# Tuning a nanobody against a DUF47 family protein

The target is a DUF47 family protein from an Acidobacteriota bacterium, possibly just one domain of it: MRVMPKAAAGRLLMFKLAVLPPAVATLAEIIEASSRALVKAVEAMAEGDHVMEHLIEINRLEDEADRVNRQALAELFDTEKNAIELIKLKEIYEILESATDLCEDAANVIESVVVKNA

The starting binder is a 122-residue nanobody: QVQLVETGGGLVQAGGSLRLSCAASGNIGNVDYMGWYRQAPGKQRELVAAILEDGITVYADSVQGRFTISRDNAKNAVYLQMNSLTPEDTAVYFCNAFIINEGPKPTLNQYWGQGTQVTVSS

This is the structural model for those sequences.
Amino acid sequence: MRVMPKAAAGRLLMFKLAVLPPAVATLAEIIEASSRALVKAVEAMAEGDHVMEHLIEINRLEDEADRVNRQALAELFDTEKNAIELIKLKEIYEILESATDLCEDAANVIESVVVKNA
Amino acid sequence: QVQLVETGGGLVQAGGSLRLSCAASGNIGNVDYMGWYRQAPGKQRELVAAILEDGITVYADSVQGRFTISRDNAKNAVYLQMNSLTPEDTAVYFCNAFIINEGPKPTLNQYWGQGTQVTVSS
């Protein structure tokens, strides 16, 4: 499974949203940063370097994504009057949250390997 | 004795495709991680793609969207489908695997293949 899910990109194209909330861009940036930190964690593991700093960064980014997602959903339900648009945006946020969860899951797998090798 | 064997390298024209395979030979236990690295002349070895036991995949930015890693658990094999190749992809490609031995304190054993040359001509 890829770190950056194709499902979110496909939903953006299919829904043809006129304006994307800033939170979509923020979550995409967090996913990209998490993916880069995950690459560094895998490389550090293979080279026998310190892995934990990269895993800590992934966890920090997941916490940030969680906060952004929760705030974006709250704002969506408070401000969006059109039920169809609300459903579209809610689906995009759910897909983006799932991507950050997958990065955290990968980090947990790597952490387990590092602890078992210590 | 565990040995990783890479196949599928070779010479290809830019824009072409190759599929690399890596199979573990010997009495292999649980394989927790498999991945591909590459090393071009005069450069450090770099991650290309990895696939974790749970199926999560990781790709370097330079290959995202062009390369696909996959795994066949029954064969203890990993594959790298490489599409839209460019001369910058020219390198020796190495298979990498981590095997965790079960027990009260599991230990991690890392293995590398001998490498397979990929050459992309313009």

Residues are numbered sequentially along each chain, without an antibody numbering scheme. All structures and changes in binding here come from computation, and none has been checked by experiment.

The site is a largely helical surface. One stretch of the target, from Leu38 to Glu47, meets mostly the nanobody's framework and CDR3. Another, from Leu102 to Asn117, meets CDR2 and CDR3. Both mix nonpolar side chains with polar and charged ones. Each step mutates the best design so far, which we call the template.

## 1. Isoleucine 100 to valine

Introducing valine at position 100 in CDR3 increases the binder's predicted affinity for the target. Ile100 only grazes the target's Lys116, and the shorter valine has no lasting contact at all, so the contacts do not explain the gain. Val100 joins the template.

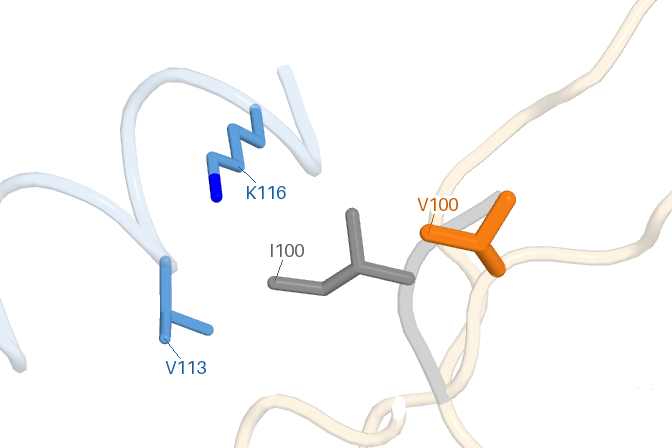
Isoleucine 100 to valine near the target's Val113 and Lys116, with the old side chain in gray, the new one in orange and target residues in blue. Dashes in these pictures mark polar contacts in a single prediction; the text counts only contacts that most of the models share.

## 2. Tyrosine 33 to isoleucine

The predicted binding outlook for isoleucine at this CDR1 position is positive. Tyr33 rests against the target's Val42 and Met45, whereas Ile33 keeps Met45 and trades Val42 for Val113. The binder's Tyr37 also picks up Glu43, while its Asp54 lets go of Val109.

A compact, nonpolar side chain may fit well between the two stretches of the site. Ile33 is carried forward.

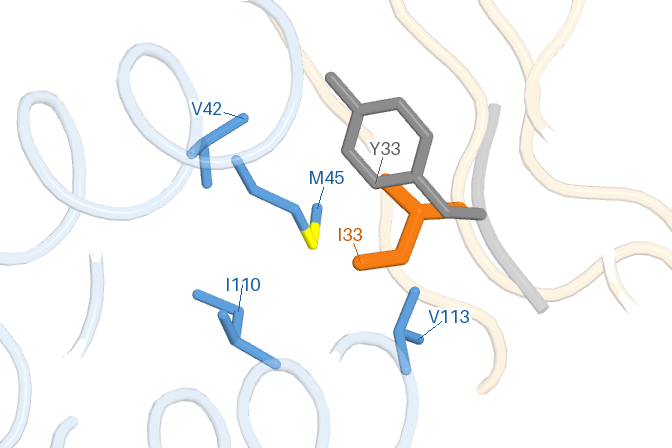
Tyrosine 33 to isoleucine, with the target's Val42, Met45, Ile110 and Val113.

## 3. Phenylalanine 98 to tyrosine and glutamine 110 to glutamate

Following these two CDR3 mutations, the target is expected to be bound far more weakly than by the template. Phe98 lies against the target's Met45, Val113 and Asn117, and Gln110 both touches Ala46 and hydrogen-bonds to its backbone. The variant yields no reliable bound structure.

Glutamate cannot donate a hydrogen bond as glutamine does, which could matter, but this step cannot separate the two changes. Neither is kept.

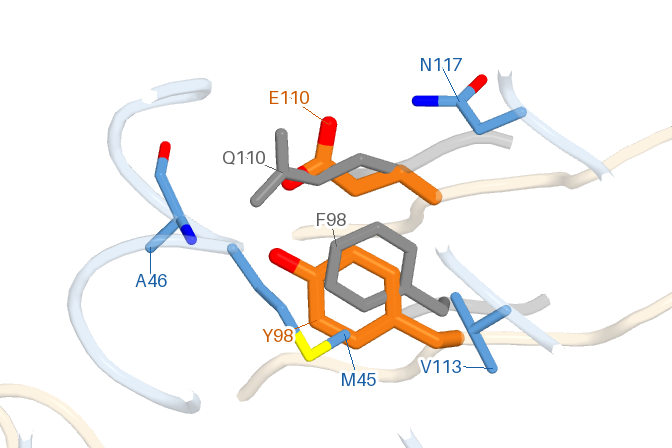
Phenylalanine 98 to tyrosine and glutamine 110 to glutamate, with the target's Met45, Ala46, Val113 and Asn117.

## 4. Alanine 50 to tyrosine and glutamine 110 to valine

Introducing this pair sharply decreases the predicted affinity. In the template, Ala50 in CDR2 just brushes the target's Val42, and Gln110 bonds to Ala46. The variant's position on the target is too uncertain to read new contacts from.

Tyrosine may be too bulky for the space, and valine has no side-chain group for hydrogen bonding. Either could contribute, and the template stands.

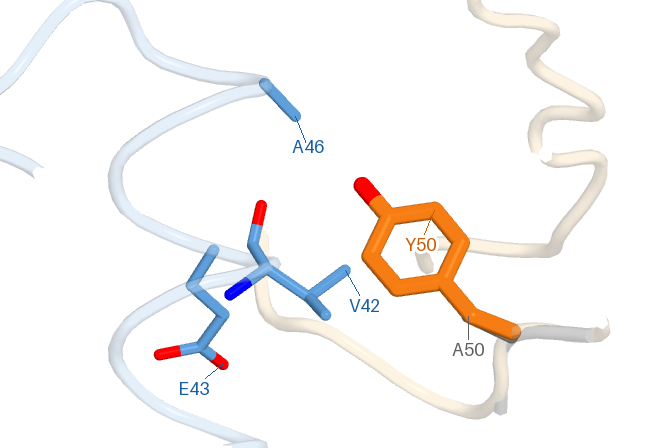
Alanine 50 to tyrosine, with the variant overlaid on the earlier design's pose beside the target's Val42, Glu43 and Ala46.

## 5. Phenylalanine 98 to histidine

For histidine at position 98, the computed binding outlook is negative. Where Phe98 spans the target's Met45, Val113 and Asn117, His98 holds only Met45. The binder's Leu108 also loses its backbone hydrogen bond to Asn117.

The smaller, more polar ring seems less able to cover this mostly nonpolar patch. Phe98 stays.

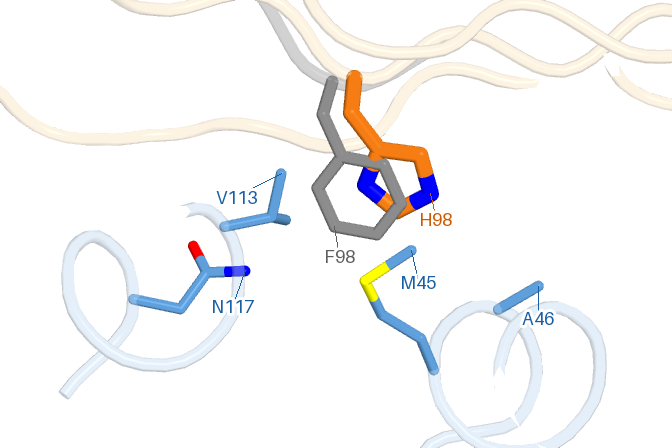
Phenylalanine 98 to histidine, with the target's Met45, Ala46, Val113 and Asn117.

## 6. Glutamate 53 to proline and leucine 108 to valine

With both mutations in place, the target is predicted to be bound better than by the template. In CDR2, Glu53 has no stable partner, and Pro53 lightly touches the target's Val109. In CDR3, Val108 gives up leucine's contact with Val113 but retains the packing against Lys116 and the backbone hydrogen bond to Asn117. It also adds a backbone-to-backbone hydrogen bond with Lys116.

Elsewhere, the binder's Ile33 exchanges Met45 for Ile110, and Phe98 leaves Asn117. Proline may stiffen its loop, and valine may let CDR3 settle closer, but the credit cannot be divided. Both enter the template.

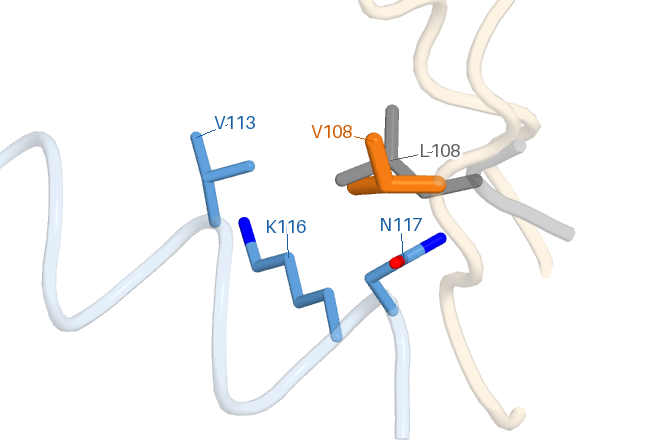
Leucine 108 to valine, with the target's Val113, Lys116 and Asn117.

## 7. Aspartate 54 to asparagine

Introducing asparagine here in CDR2 leaves the predicted affinity about the same. Asp54 has no persistent contact, while Asn54 skims the target's Asp105 and Val109, and the neighboring Pro53 settles against Val109.

Removing a negative charge near a target aspartate looks attractive, but this position may be too peripheral to matter. The template keeps Asp54.

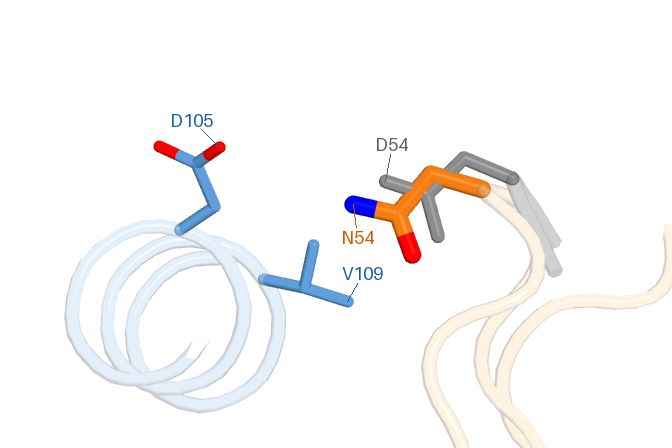
Aspartate 54 to asparagine, with the target's Asp105 and Val109.

## 8. Phenylalanine 98 to methionine

The modelled binding outlook for methionine at position 98 is strongly negative. Phe98 links the target's Met45 and Val113, whereas Met98 contacts Met45 and Ala46, and the nanobody shifts on the target. The binder's Val100 and Val108 now reach Val113, but Ile33 loses Val109, Ile110 and Val113.

A flexible chain apparently cannot replace the support of a broad, flat ring. The mutation is dropped.

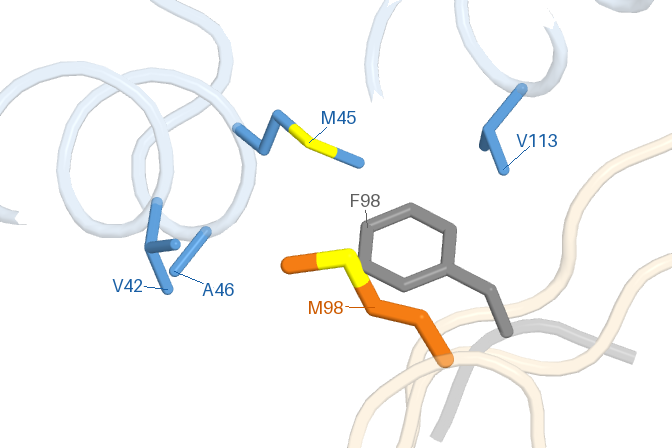
Phenylalanine 98 to methionine, with the target's Val42, Met45, Ala46 and Val113.

## 9. Isoleucine 33 to phenylalanine and asparagine 96 to threonine

After these mutations, the target is expected to be bound much worse than by the template. Ile33 nestles against the target's Val109, Ile110 and Val113, while Asn96 in CDR3 only grazes Ala46. No dependable complex emerges for the variant.

A ring could crowd position 33, and threonine could disturb the base of CDR3, but the pair does not tell us which matters. Neither is adopted.

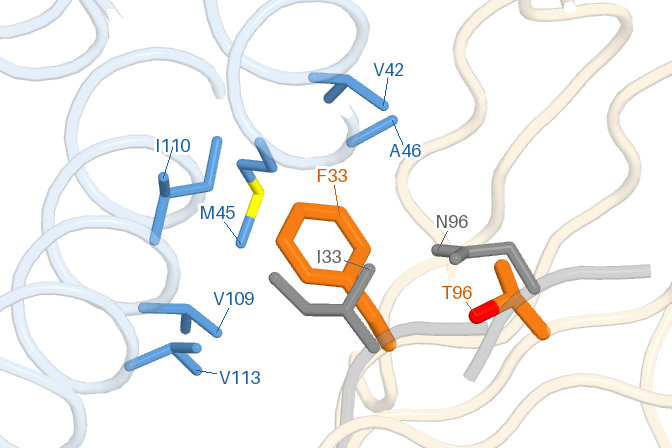
Isoleucine 33 to phenylalanine and asparagine 96 to threonine, with the target's Val42, Met45, Ala46, Val109, Ile110 and Val113.

## 10. Glutamine 110 to valine

Introducing this valine alone decreases the predicted affinity. Gln110's hydrogen bond to the backbone of the target's Ala46 disappears, leaving only a faint touch. The binder's Phe98 gains Ala46 and its Val108 gains Val113, but Ile33 loses Ile110 and Val113.

The glutamine amide probably helps hold the binder in register, so it stays. The loss is milder than in step 4, which hints that Tyr50 added to the damage there, although the template has since changed.

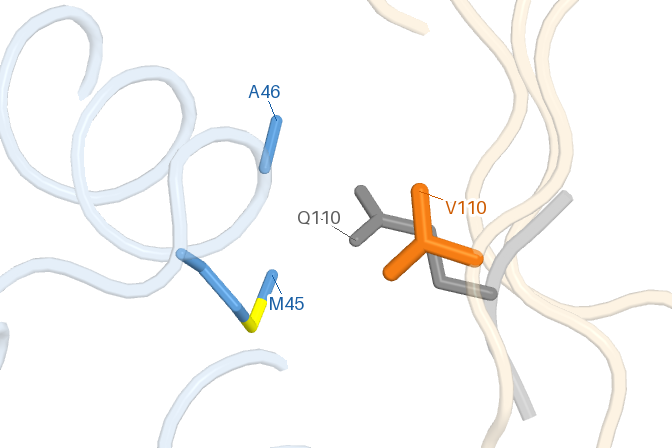
Glutamine 110 to valine, with the target's Met45 and Ala46.

## 11. Asparagine 96 to threonine

On its own, threonine at position 96 has a strongly negative predicted binding outlook. The slight contact between Asn96 and the target's Ala46 vanishes. The binder's Tyr37 also loses its hydrogen bond to the Val42 backbone and its packing on Glu43, and Ile33 swaps Ile110 for Met45.

Asn96 may therefore matter by positioning its neighbors, and it is retained. Threonine alone could account for step 9, leaving the effect of Phe33 unknown.

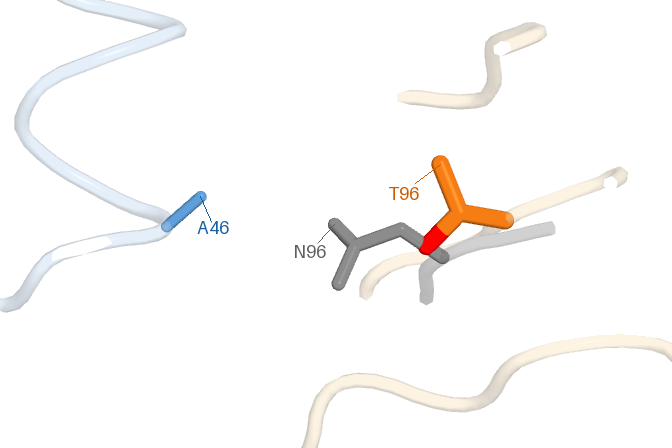
Asparagine 96 to threonine, with the target's Ala46.

## 12. Phenylalanine 98 to leucine

Following the change to leucine, the target is predicted to be bound far less well than by the template. Leu98 keeps the target's Met45 but misses Val113. The binder's Pro53 and Val100 gain contacts with Val109 and Lys116 respectively, yet Ile33 again comes away from Val109, Ile110 and Val113.

As with methionine, being hydrophobic seems insufficient without the ring's shape and reach. Phe98 remains.

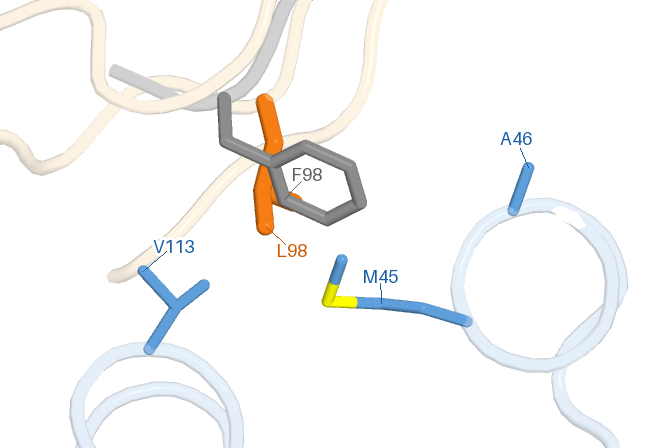
Phenylalanine 98 to leucine, with the target's Met45, Ala46 and Val113.

## 13. Valine 58 to isoleucine and threonine 107 to glycine

Introducing these two mutations increases the computed affinity. In CDR2, Ile58 sits against the target's Leu38 and Val39, just as valine does. In CDR3, Gly107 brushes Lys116, just as threonine does.

The unchanged contacts offer no explanation. Isoleucine might fill the nonpolar patch more completely, or glycine might relax the loop. Both are carried forward, with neither tested alone.

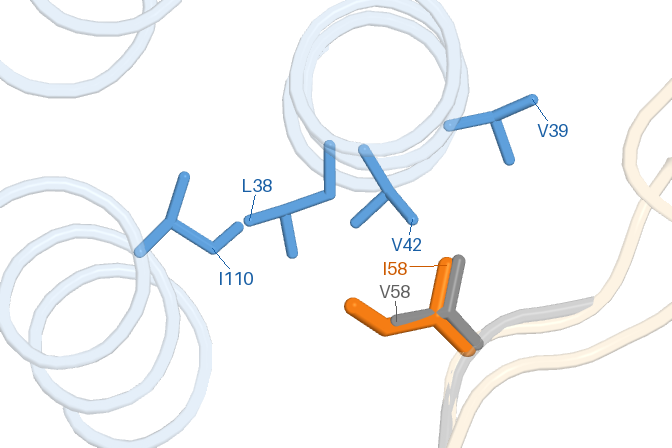
Valine 58 to isoleucine, with the target's Leu38, Val39, Val42 and Ile110.

## 14. Tyrosine 59 to isoleucine

The predicted binding outlook for isoleucine at this CDR2 position is neutral. Both side chains make only glancing contact with the target's Val39, and the binder's Ile56 loses Ala106 with little apparent cost. Position 59 probably lies at the margin of the interface, and the template keeps its tyrosine.

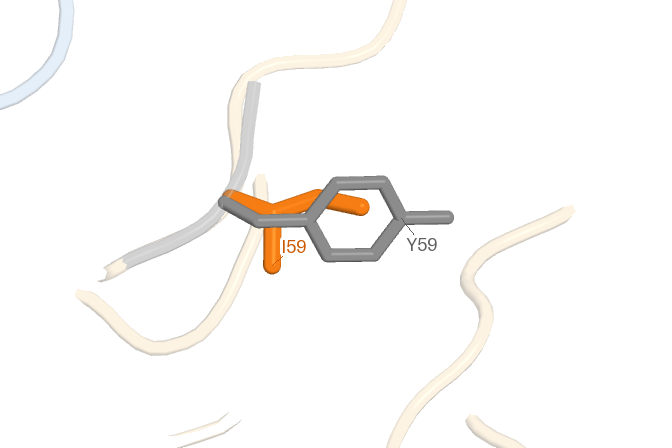
Tyrosine 59 to isoleucine, with no target residue close enough to be drawn.

## 15. Leucine 52 to arginine

With arginine at position 52 in CDR2, the target is expected to be bound much more weakly than by the template. Leu52 lies against the target's Ala106 and Val109, whereas the arginine variant cannot be placed on the target with confidence.

A long, charged side chain is likely a poor match for these small nonpolar partners. Leu52 stays.

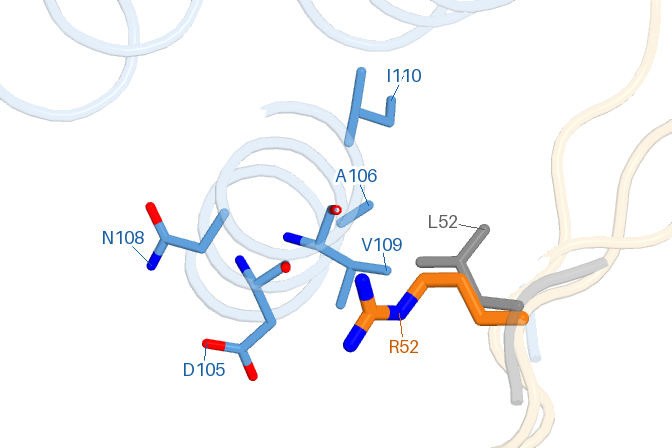
Leucine 52 to arginine, with the variant overlaid on the earlier design's pose beside the target's Asp105, Ala106, Asn108, Val109 and Ile110.

## 16. Phenylalanine 98 to tyrosine

Introducing this tyrosine alone leaves the predicted affinity essentially unchanged. Tyr98 preserves phenylalanine's contacts with the target's Met45 and Val113 and adds a hydrogen bond to the Ala46 backbone. That bond may only repay the cost of taking the hydroxyl out of water, and the template keeps Phe98.

Tolerance of tyrosine points to Glu110 as the likelier problem in step 3, though that step used an earlier template.

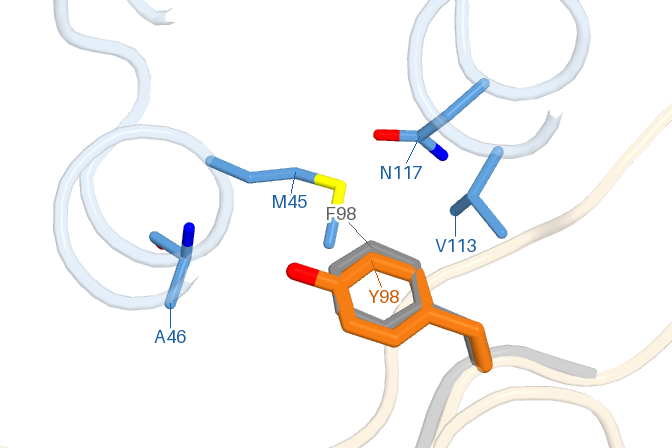
Phenylalanine 98 to tyrosine, with the target's Met45, Ala46, Val113 and Asn117.

## What this target wants

The best design is the template from step 13: QVQLVETGGGLVQAGGSLRLSCAASGNIGNVDIMGWYRQAPGKQRELVAAILPDGITIYADSVQGRFTISRDNAKNAVYLQMNSLTPEDTAVYFCNAFIVNEGPKPGVNQYWGQGTQVTVSS

It differs from the start by Ile33, Pro53, Ile58, Val100, Gly107 and Val108. It is predicted to bind far better, with a confidently modelled interface.

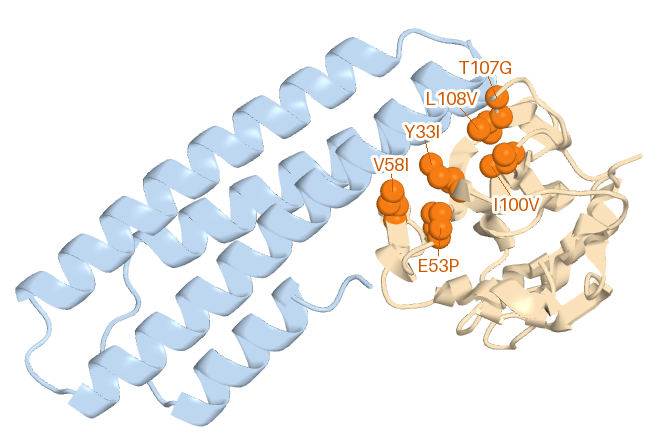
The whole final complex, with the target in pale blue, the binder in pale orange and the side chains that differ from the start as orange spheres.

The predictions favor a large aromatic ring at binder position 98, either phenylalanine or tyrosine, bridging the target's Met45 and Val113. They also favor branched, nonpolar side chains over the hydrophobic surface: Ile33 on Val109, Ile110 and Val113, and Leu52 on Ala106 and Val109. The binder's Ile56, Ile58 and Leu47 extend this cover to Leu102, Leu38, Val39 and Val42.

Around that core, the modelled binder grips the target's backbone, with Gln110 bonding to Ala46 and Tyr37 to Val42, while Val108 uses its own backbone to hold Lys116 and Asn117. Framework residues Arg45 and Asp61 form salt bridges with the target's Glu47 and Arg36, though neither was varied.

The predictions argue against histidine, leucine or methionine at 98, arginine at 52, valine at 110 and threonine at 96, where asparagine appears important despite its slight contact. Glutamate at 110 and tyrosine at 50 are suspect, but were only tried in pairs. Positions 54 and 59 look more forgiving.